The binder covered a mostly helical surface of its target, a DNA primase/polymerase bifunctional N-terminal domain-containing protein from Actinomycetes. On that surface, alanine, leucine and proline side chains lay among charged residues and neighbouring loops. All structures and binding effects here were computed predictions, not measurements.

Target sequence: MRLRDSVSATDTEARLRAVARGLALFPIPAGARVPEPGWQHLATLNPAELPELLSAACNIGIGCRASHAVVLDLDVHGGEDVLGTLASLADQLGETLPGTFTVATPSGGRHLYFRAPMGCTIGSVSGGRTALGPGIDVRGPGRRSGGYLVGPGSIVGGLPYLIVQDAPVAPLPDWIADRLASS

Starting minibinder, 65 residues: MRSFDFENYSESELATMISVVIAIIAFLRRSAARSGGSRAARQEETIEELREELHALREALARRR

The predicted pose of the binder on its target:
Amino acid sequence: MRLRDSVSATDTEARLRAVARGLALFPIPAGARVPEPGWQHLATLNPAELPELLSAACNIGIGCRASHAVVLDLDVHGGEDVLGTLASLADQLGETLPGTFTVATPSGGRHLYFRAPMGCTIGSVSGGRTALGPGIDVRGPGRRSGGYLVGPGSIVGGLPYLIVQDAPVAPLPDWIADRLASS
Amino acid sequence: MRSFDFENYSESELATMISVVIAIIAFLRRSAARSGGSRAARQEETIEELREELHALREALARRR
Repeated sequence: MRLRDSVSATDTEARLRAVARGLALFPIPAGARVPEPGWQHLATLNPAELPELLSAACNIGIGCRASHAVVLDLDVHGGEDVLGTLASLADQLGETLPGTFTVATPSGGRHLYFRAPMGCTIGSVSGGRTALGPGIDVRGPGRRSGGYLVGPGSIVGGLPYLIVQDAPVAPLPDWIADRLASS
Repeated sequence: MRSFDFENYSESELATMISVVIAIIAFLRRSAARSGGSRAARQEETIEELREELHALREALARRR
């Protein structure tokens, strides 16, 4: 017989910090990175729902549509400097890459959270097929159904998703939005 | 969870976090009262740690005014 436990105060705090940044949360089964069907309408910032969700012995997802977010999913396997490559692209274009709320993934990658512009329909793109370059995937609000990411306060394969830059969620730079829209 | 850095949070964000932490503590107390054994003990431990976080949040908010 197994006891159902709440998560640690450390994990609860990480979830709370995501909520404070306006990121809508939903439950993912403990140890998993894939939610059950129907998760899209569970993503929430409603204070009445948060106490149980923030302390629950599960993983959490962040819904891009409910959060009004476009998130860059940087794959840094093998010590690749994907973030440096993205910064170099900004320099080449005469643009900036602002600091923003950032989560480190179990595999050593990064989730860079940005606030979607009004009416944004940027969808989710995987497999390095974005116009931002190899190793950069996107999760977004989409046209009808948005993407998600596993959020901080979650554990997969015994390794955590950790907030590594606890900053306000910055507006998505126009130059990024333009490139993703033409994809 | 002894070190709490809330310097980059706005007054409204801190107030929201305080309200939510208070609600989490209340939820866990009700859950612990209905539970027994090791589950209740772990929930009480989490409550104690969240009370420390609540104190830190209140201090951070006071500095903002």

The binder's first helix lay across target L16, A20, L50, P51 and L54, and the loop before it reached target R17, R21 and D166. Its second helix ran past target R4, D5, A9 and E13. Each trial applied one or two swaps to the parent sequence, meaning the best design so far.

## Trial 1: F27->M and S38->I

With F27->M and S38->I applied, predicted binding was greatly reduced. In the first helix, binder F27 had rested against target P51 and E52, while S38 in the second had no lasting partner. The variant could not be placed reliably. Aromatic rings pack well against proline, so losing the ring was a plausible cause, but neither swap was tested alone.

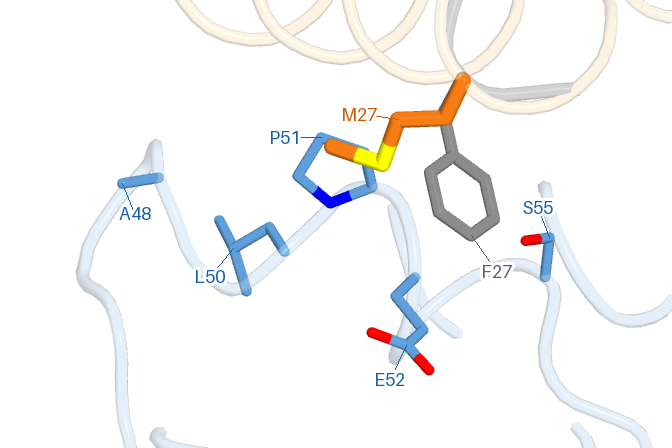
F27->M overlaid on the parent's pose, with the old side chain gray, the new one orange and target residues, including P51 and E52, blue. In every panel, a dashed line is a polar contact in that particular model; the text counts only contacts that most of the models share.

## Trial 2: M17->E

When M17->E was applied, binding was predicted to fall sharply. Binder M17, in the first helix, had covered target L16 and A20, and no dependable binding mode emerged without it. Glutamate probably brought a charge onto a nonpolar patch that could not repay the cost of shedding water.

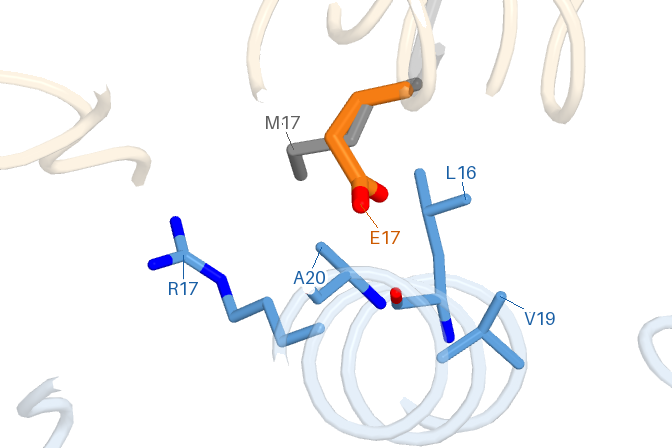
M17->E overlaid on the parent's pose, beside target L16, R17, V19 and A20.

## Trial 3: A23->V and R39->S

For A23->V with R39->S, the computed binding outlook was strongly negative. Valine kept alanine's contact with target P51, but binder F27 lost its own. In the second helix, R39's hydrogen bond to the backbone of target R4 gave way to one from serine to target D5. Either crowding near the proline or the shorter reach of serine could have been responsible.

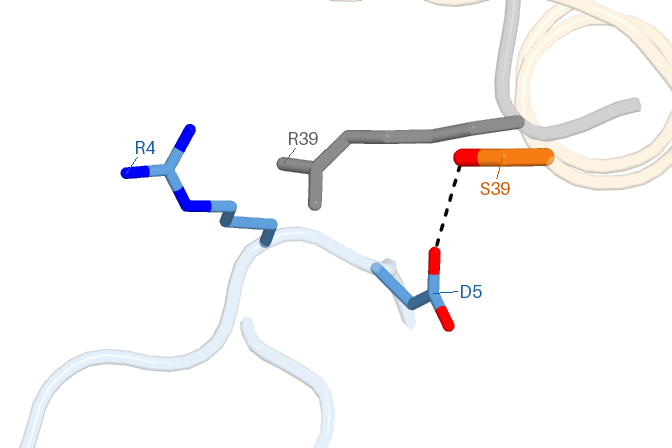
R39->S beside target R4 and D5.

## Trial 4: E49->M and L50->E

With E49->M and L50->E in the second helix, modelled binding was much weaker. Binder E49 had leaned on target A9, and binder L50 had grazed target A9 and T12. The variant gave no trustworthy complex. Placing a charge where leucine had been may have disturbed local packing, though the swaps were not separated.

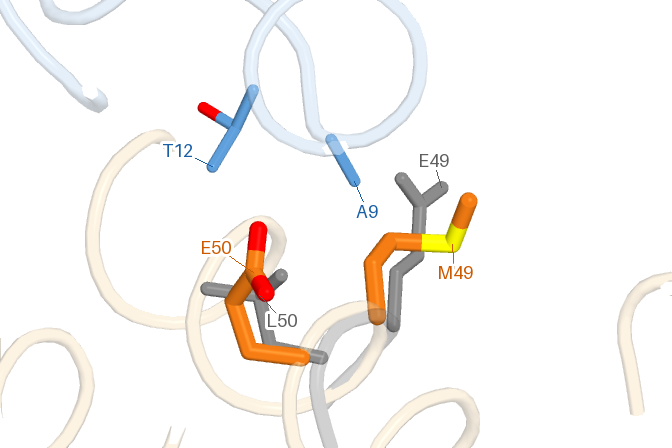
E49->M and L50->E overlaid on the parent's pose, near target A9 and T12.

## Trial 5: R42->E

Once R42->E was applied, binding was expected to go down. Binder R42, in the second helix, had formed a salt bridge with target D5, whereas glutamate only brushed target R4. Reversing the charge presumably removed a useful attraction to the aspartate.

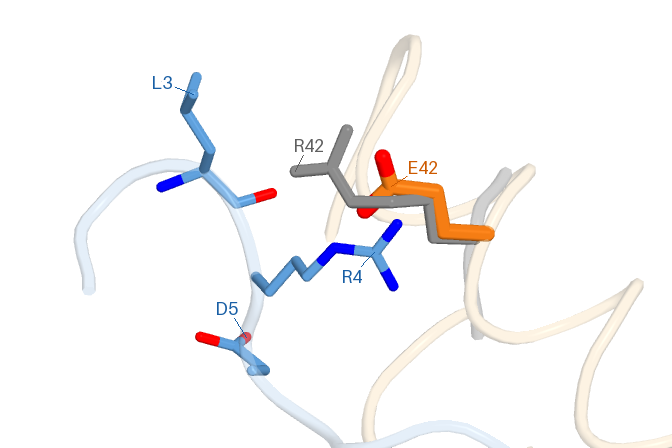
R42->E beside target L3, R4 and D5.

## Trial 6: L28->M

The predicted outlook for L28->M was negative. Binder L28, in the first helix, had lightly touched target S6 and S55, and methionine held no stable contact. In the second helix, T46 and E49 also came away from target A9, and E53 from target E13. This suggested that leucine helped position the helices.

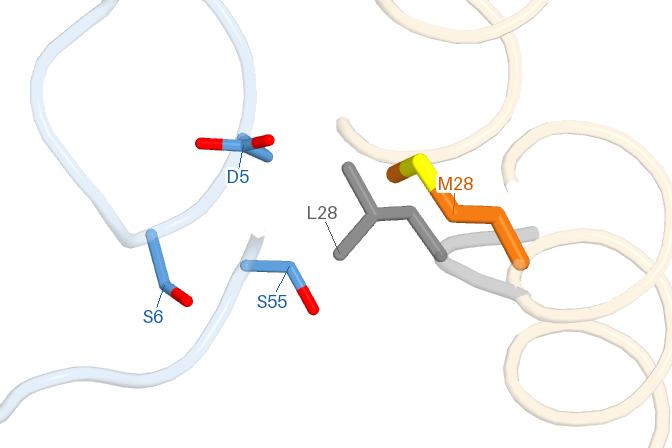
L28->M near target D5, S6 and S55.

## Trial 7: F4->L and I24->V

With F4->L and I24->V applied, predicted binding was about the same, and the parent sequence was kept. In the binder's loop, leucine gave up the contact F4 had made with target E13. In the first helix, valine met target P51 and L54 as isoleucine had. The F4 contact therefore appeared dispensable, unless the swaps offset each other.

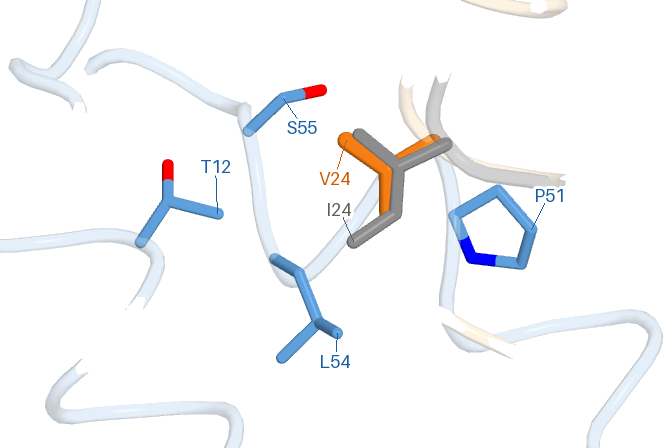
I24->V among target T12, P51, L54 and S55.

## Trial 8: Y9->I

When Y9->I was applied, computed binding dropped steeply. From the binder's loop, Y9 had nestled against target A20, R21 and D166 and hydrogen-bonded to R17 and D166. No convincing placement was found for the variant. Isoleucine lacks both the broad ring and the hydroxyl, so it probably could not serve this partly polar site.

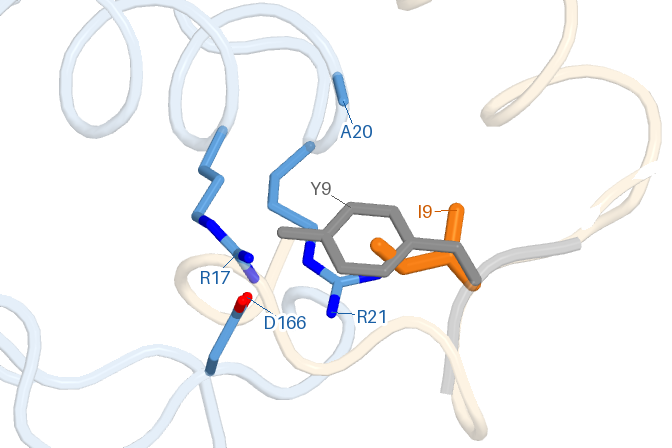
Y9->I overlaid on the parent's pose, among target R17, A20, R21 and D166.

## Trial 9: V21->A and I24->L

For V21->A with I24->L, the predicted binding outlook was positive, and this first-helix variant became the parent sequence. Alanine dropped valine's faint contact with target L16, while leucine stayed on target P51 and L54. Elsewhere, binder N8 reached target P168, and binder E53 formed a salt bridge with target R17. Binder F4, D5 and A23 lost their respective contacts with target E13, R17 and P51. The reshaped helix may have settled more comfortably, but neither swap could be credited alone.

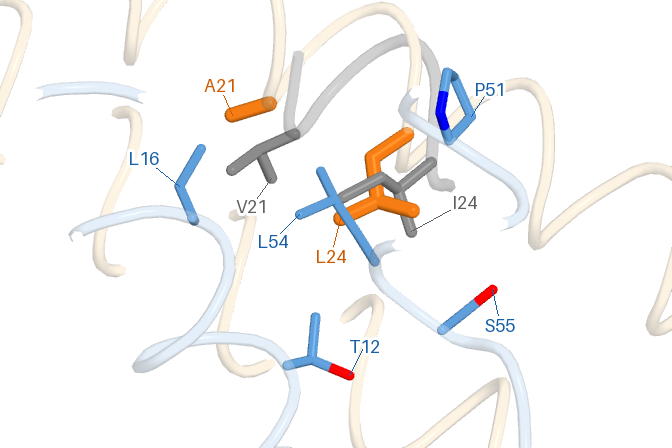
I24->L and V21->A near target L16, P51 and L54.

## Trial 10: S19->E

With S19->E in the first helix, modelled binding was roughly maintained, and the swap was not kept. Serine had no consistent target partner, and glutamate just reached target P47, with the binder in a different pose. Such a marginal contact probably offered little.

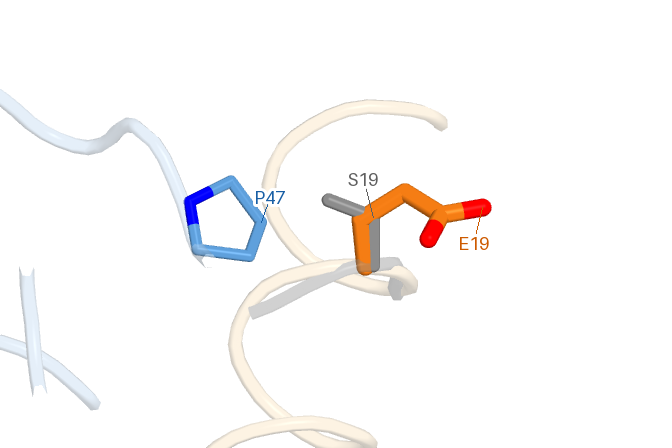
S19->E near target P47, with the old binder overlaid on the new pose.

## Trial 11: F27->R and E53->V

When F27->R and E53->V were applied, binding was predicted to stay flat, so the parent sequence stood. Arginine lay against target P51 and E52 as phenylalanine had, perhaps because its flat guanidinium group could stand in for a ring. Valine only skimmed target E13, removing both binder E53's repulsion with that residue and its salt bridge to target R17. Binder F6 and M17 gained packing against target R17, and binder L50 against target T12. Gains and losses may have cancelled.

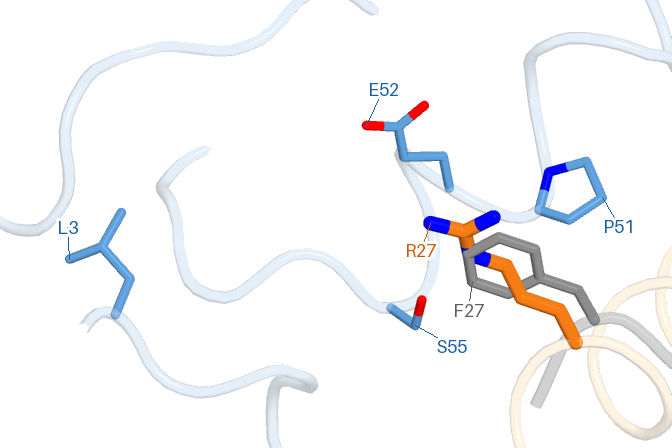
F27->R beside target L3, P51, E52 and S55.

## Trial 12: R51->K

The computed outlook for R51->K was positive, and the swap joined the parent sequence. Neither side chain at this second-helix position engaged the target steadily. Binder R2 gained a salt bridge with target E13, but binder E49 came near that same negative charge, and Y9 lost its hydrogen bond to target R17. These mixed, indirect changes did not clearly explain the gain.

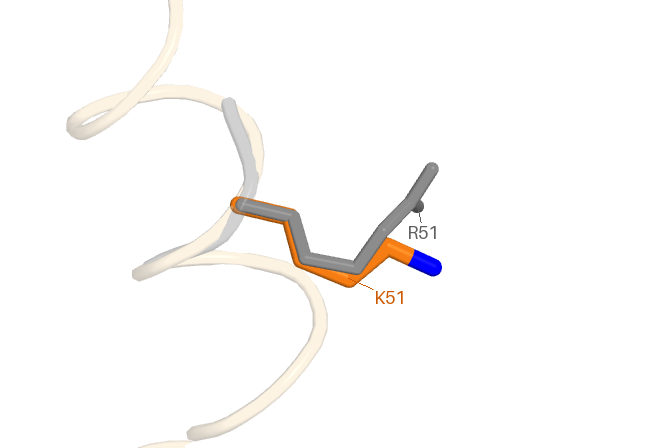
R51->K, with no target residue close enough to be drawn.

## Trial 13: L28->V

With L28->V applied, predicted binding was greatly reduced. Leucine's glancing contact with target S55 vanished. Binder R2 also lost its salt bridge to target E13, and R42 lost its packing and hydrogen bond at target S6. As with methionine, a change here loosened second-helix contacts, again suggesting a structural role for leucine's shape.

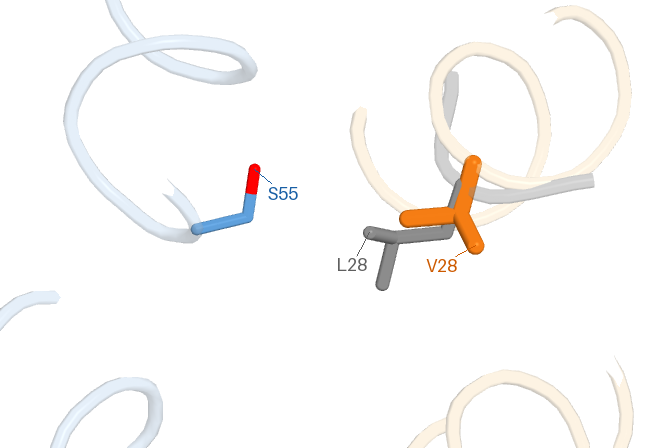
L28->V near target S55.

## Trial 14: L24->M and F27->L

When L24->M and F27->L were applied, binding was expected to fall a long way. Binder L24 had sat against target P51 and L54, and F27 against P51 and E52. The variant's position on the target was uncertain. As in trial 1, position 27 had lost its flat group, although methionine at 24 could also have been responsible.

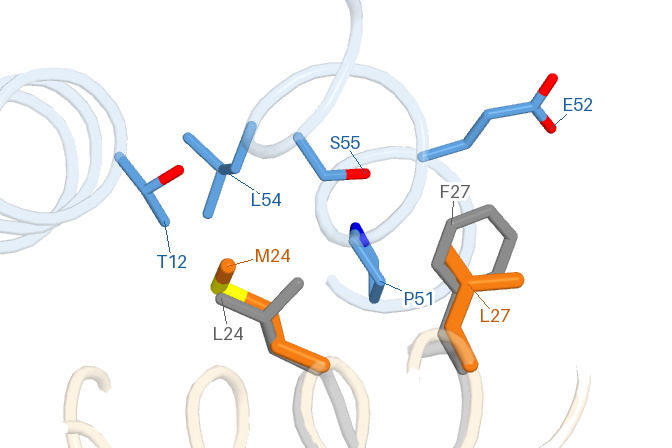
L24->M and F27->L overlaid on the parent's pose, near target P51, E52 and L54.

## Trial 15: V20->L

For V20->L, the modelled binding outlook was negative. In the first helix, leucine kept valine's contacts with target L16 and L50 and added V19, and binder Y9 regained its hydrogen bond to target R17. However, binder R42 came away from target S6, and T46 from target T12. The extra bulk may have tilted the second helix off the surface.

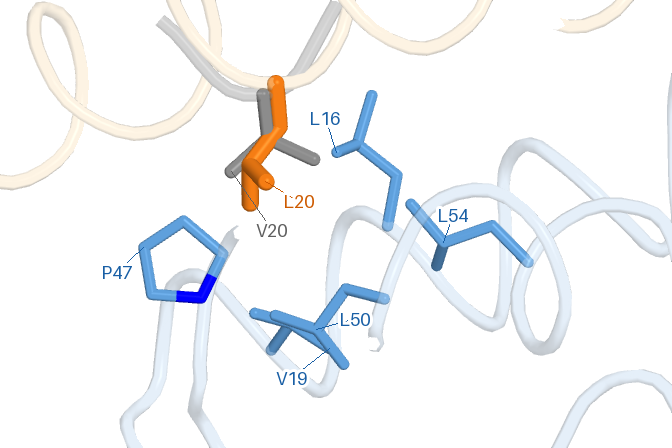
V20->L among target L16, V19, P47, L50 and L54.

## What the predictions favored

The best design came from trial 12 and carried V21->A, I24->L and R51->K. It was predicted to bind far better than the start, through a confidently modelled interface.

Final sequence: MRSFDFENYSESELATMISVAIALIAFLRRSAARSGGSRAARQEETIEELKEELHALREALARRR

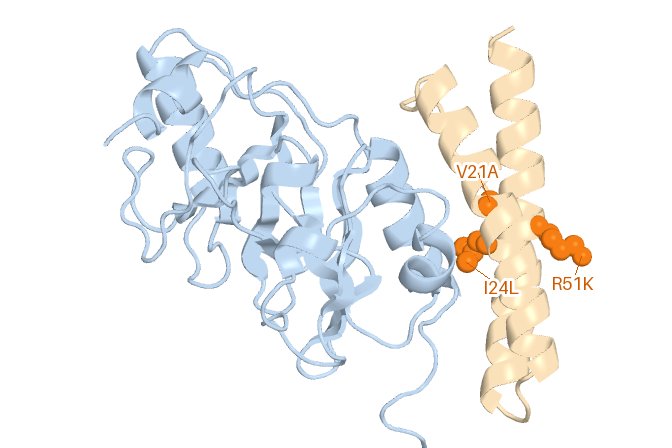
The final complex, with the target pale blue, the binder pale orange and the side chains that differ from the start as orange spheres.

The predictions favored a nonpolar face on the binder's first helix: M17 over target L16 and A20, a compact V20 against target L16 and L50, and L24 and F27 around target P51. Position 24 suited branched aliphatic residues, and position 27 seemed to need a flat group, although swaps at these two sites always came paired with another. In the loop, tyrosine was favored at position 9, against target A20, R21 and D166.

Polar contacts surrounded this core. Binder R2 paired with target E13, binder E13 with target R21, and binder E53 with target R17, while binder R42 hydrogen-bonded to the backbone of target S6. Binder T46 and E49 rested on target A9. The predictions argued against a negative charge at binder position 17 or 42, extra bulk at 20, giving up Y9, and replacing L28, which mattered despite hardly meeting the target.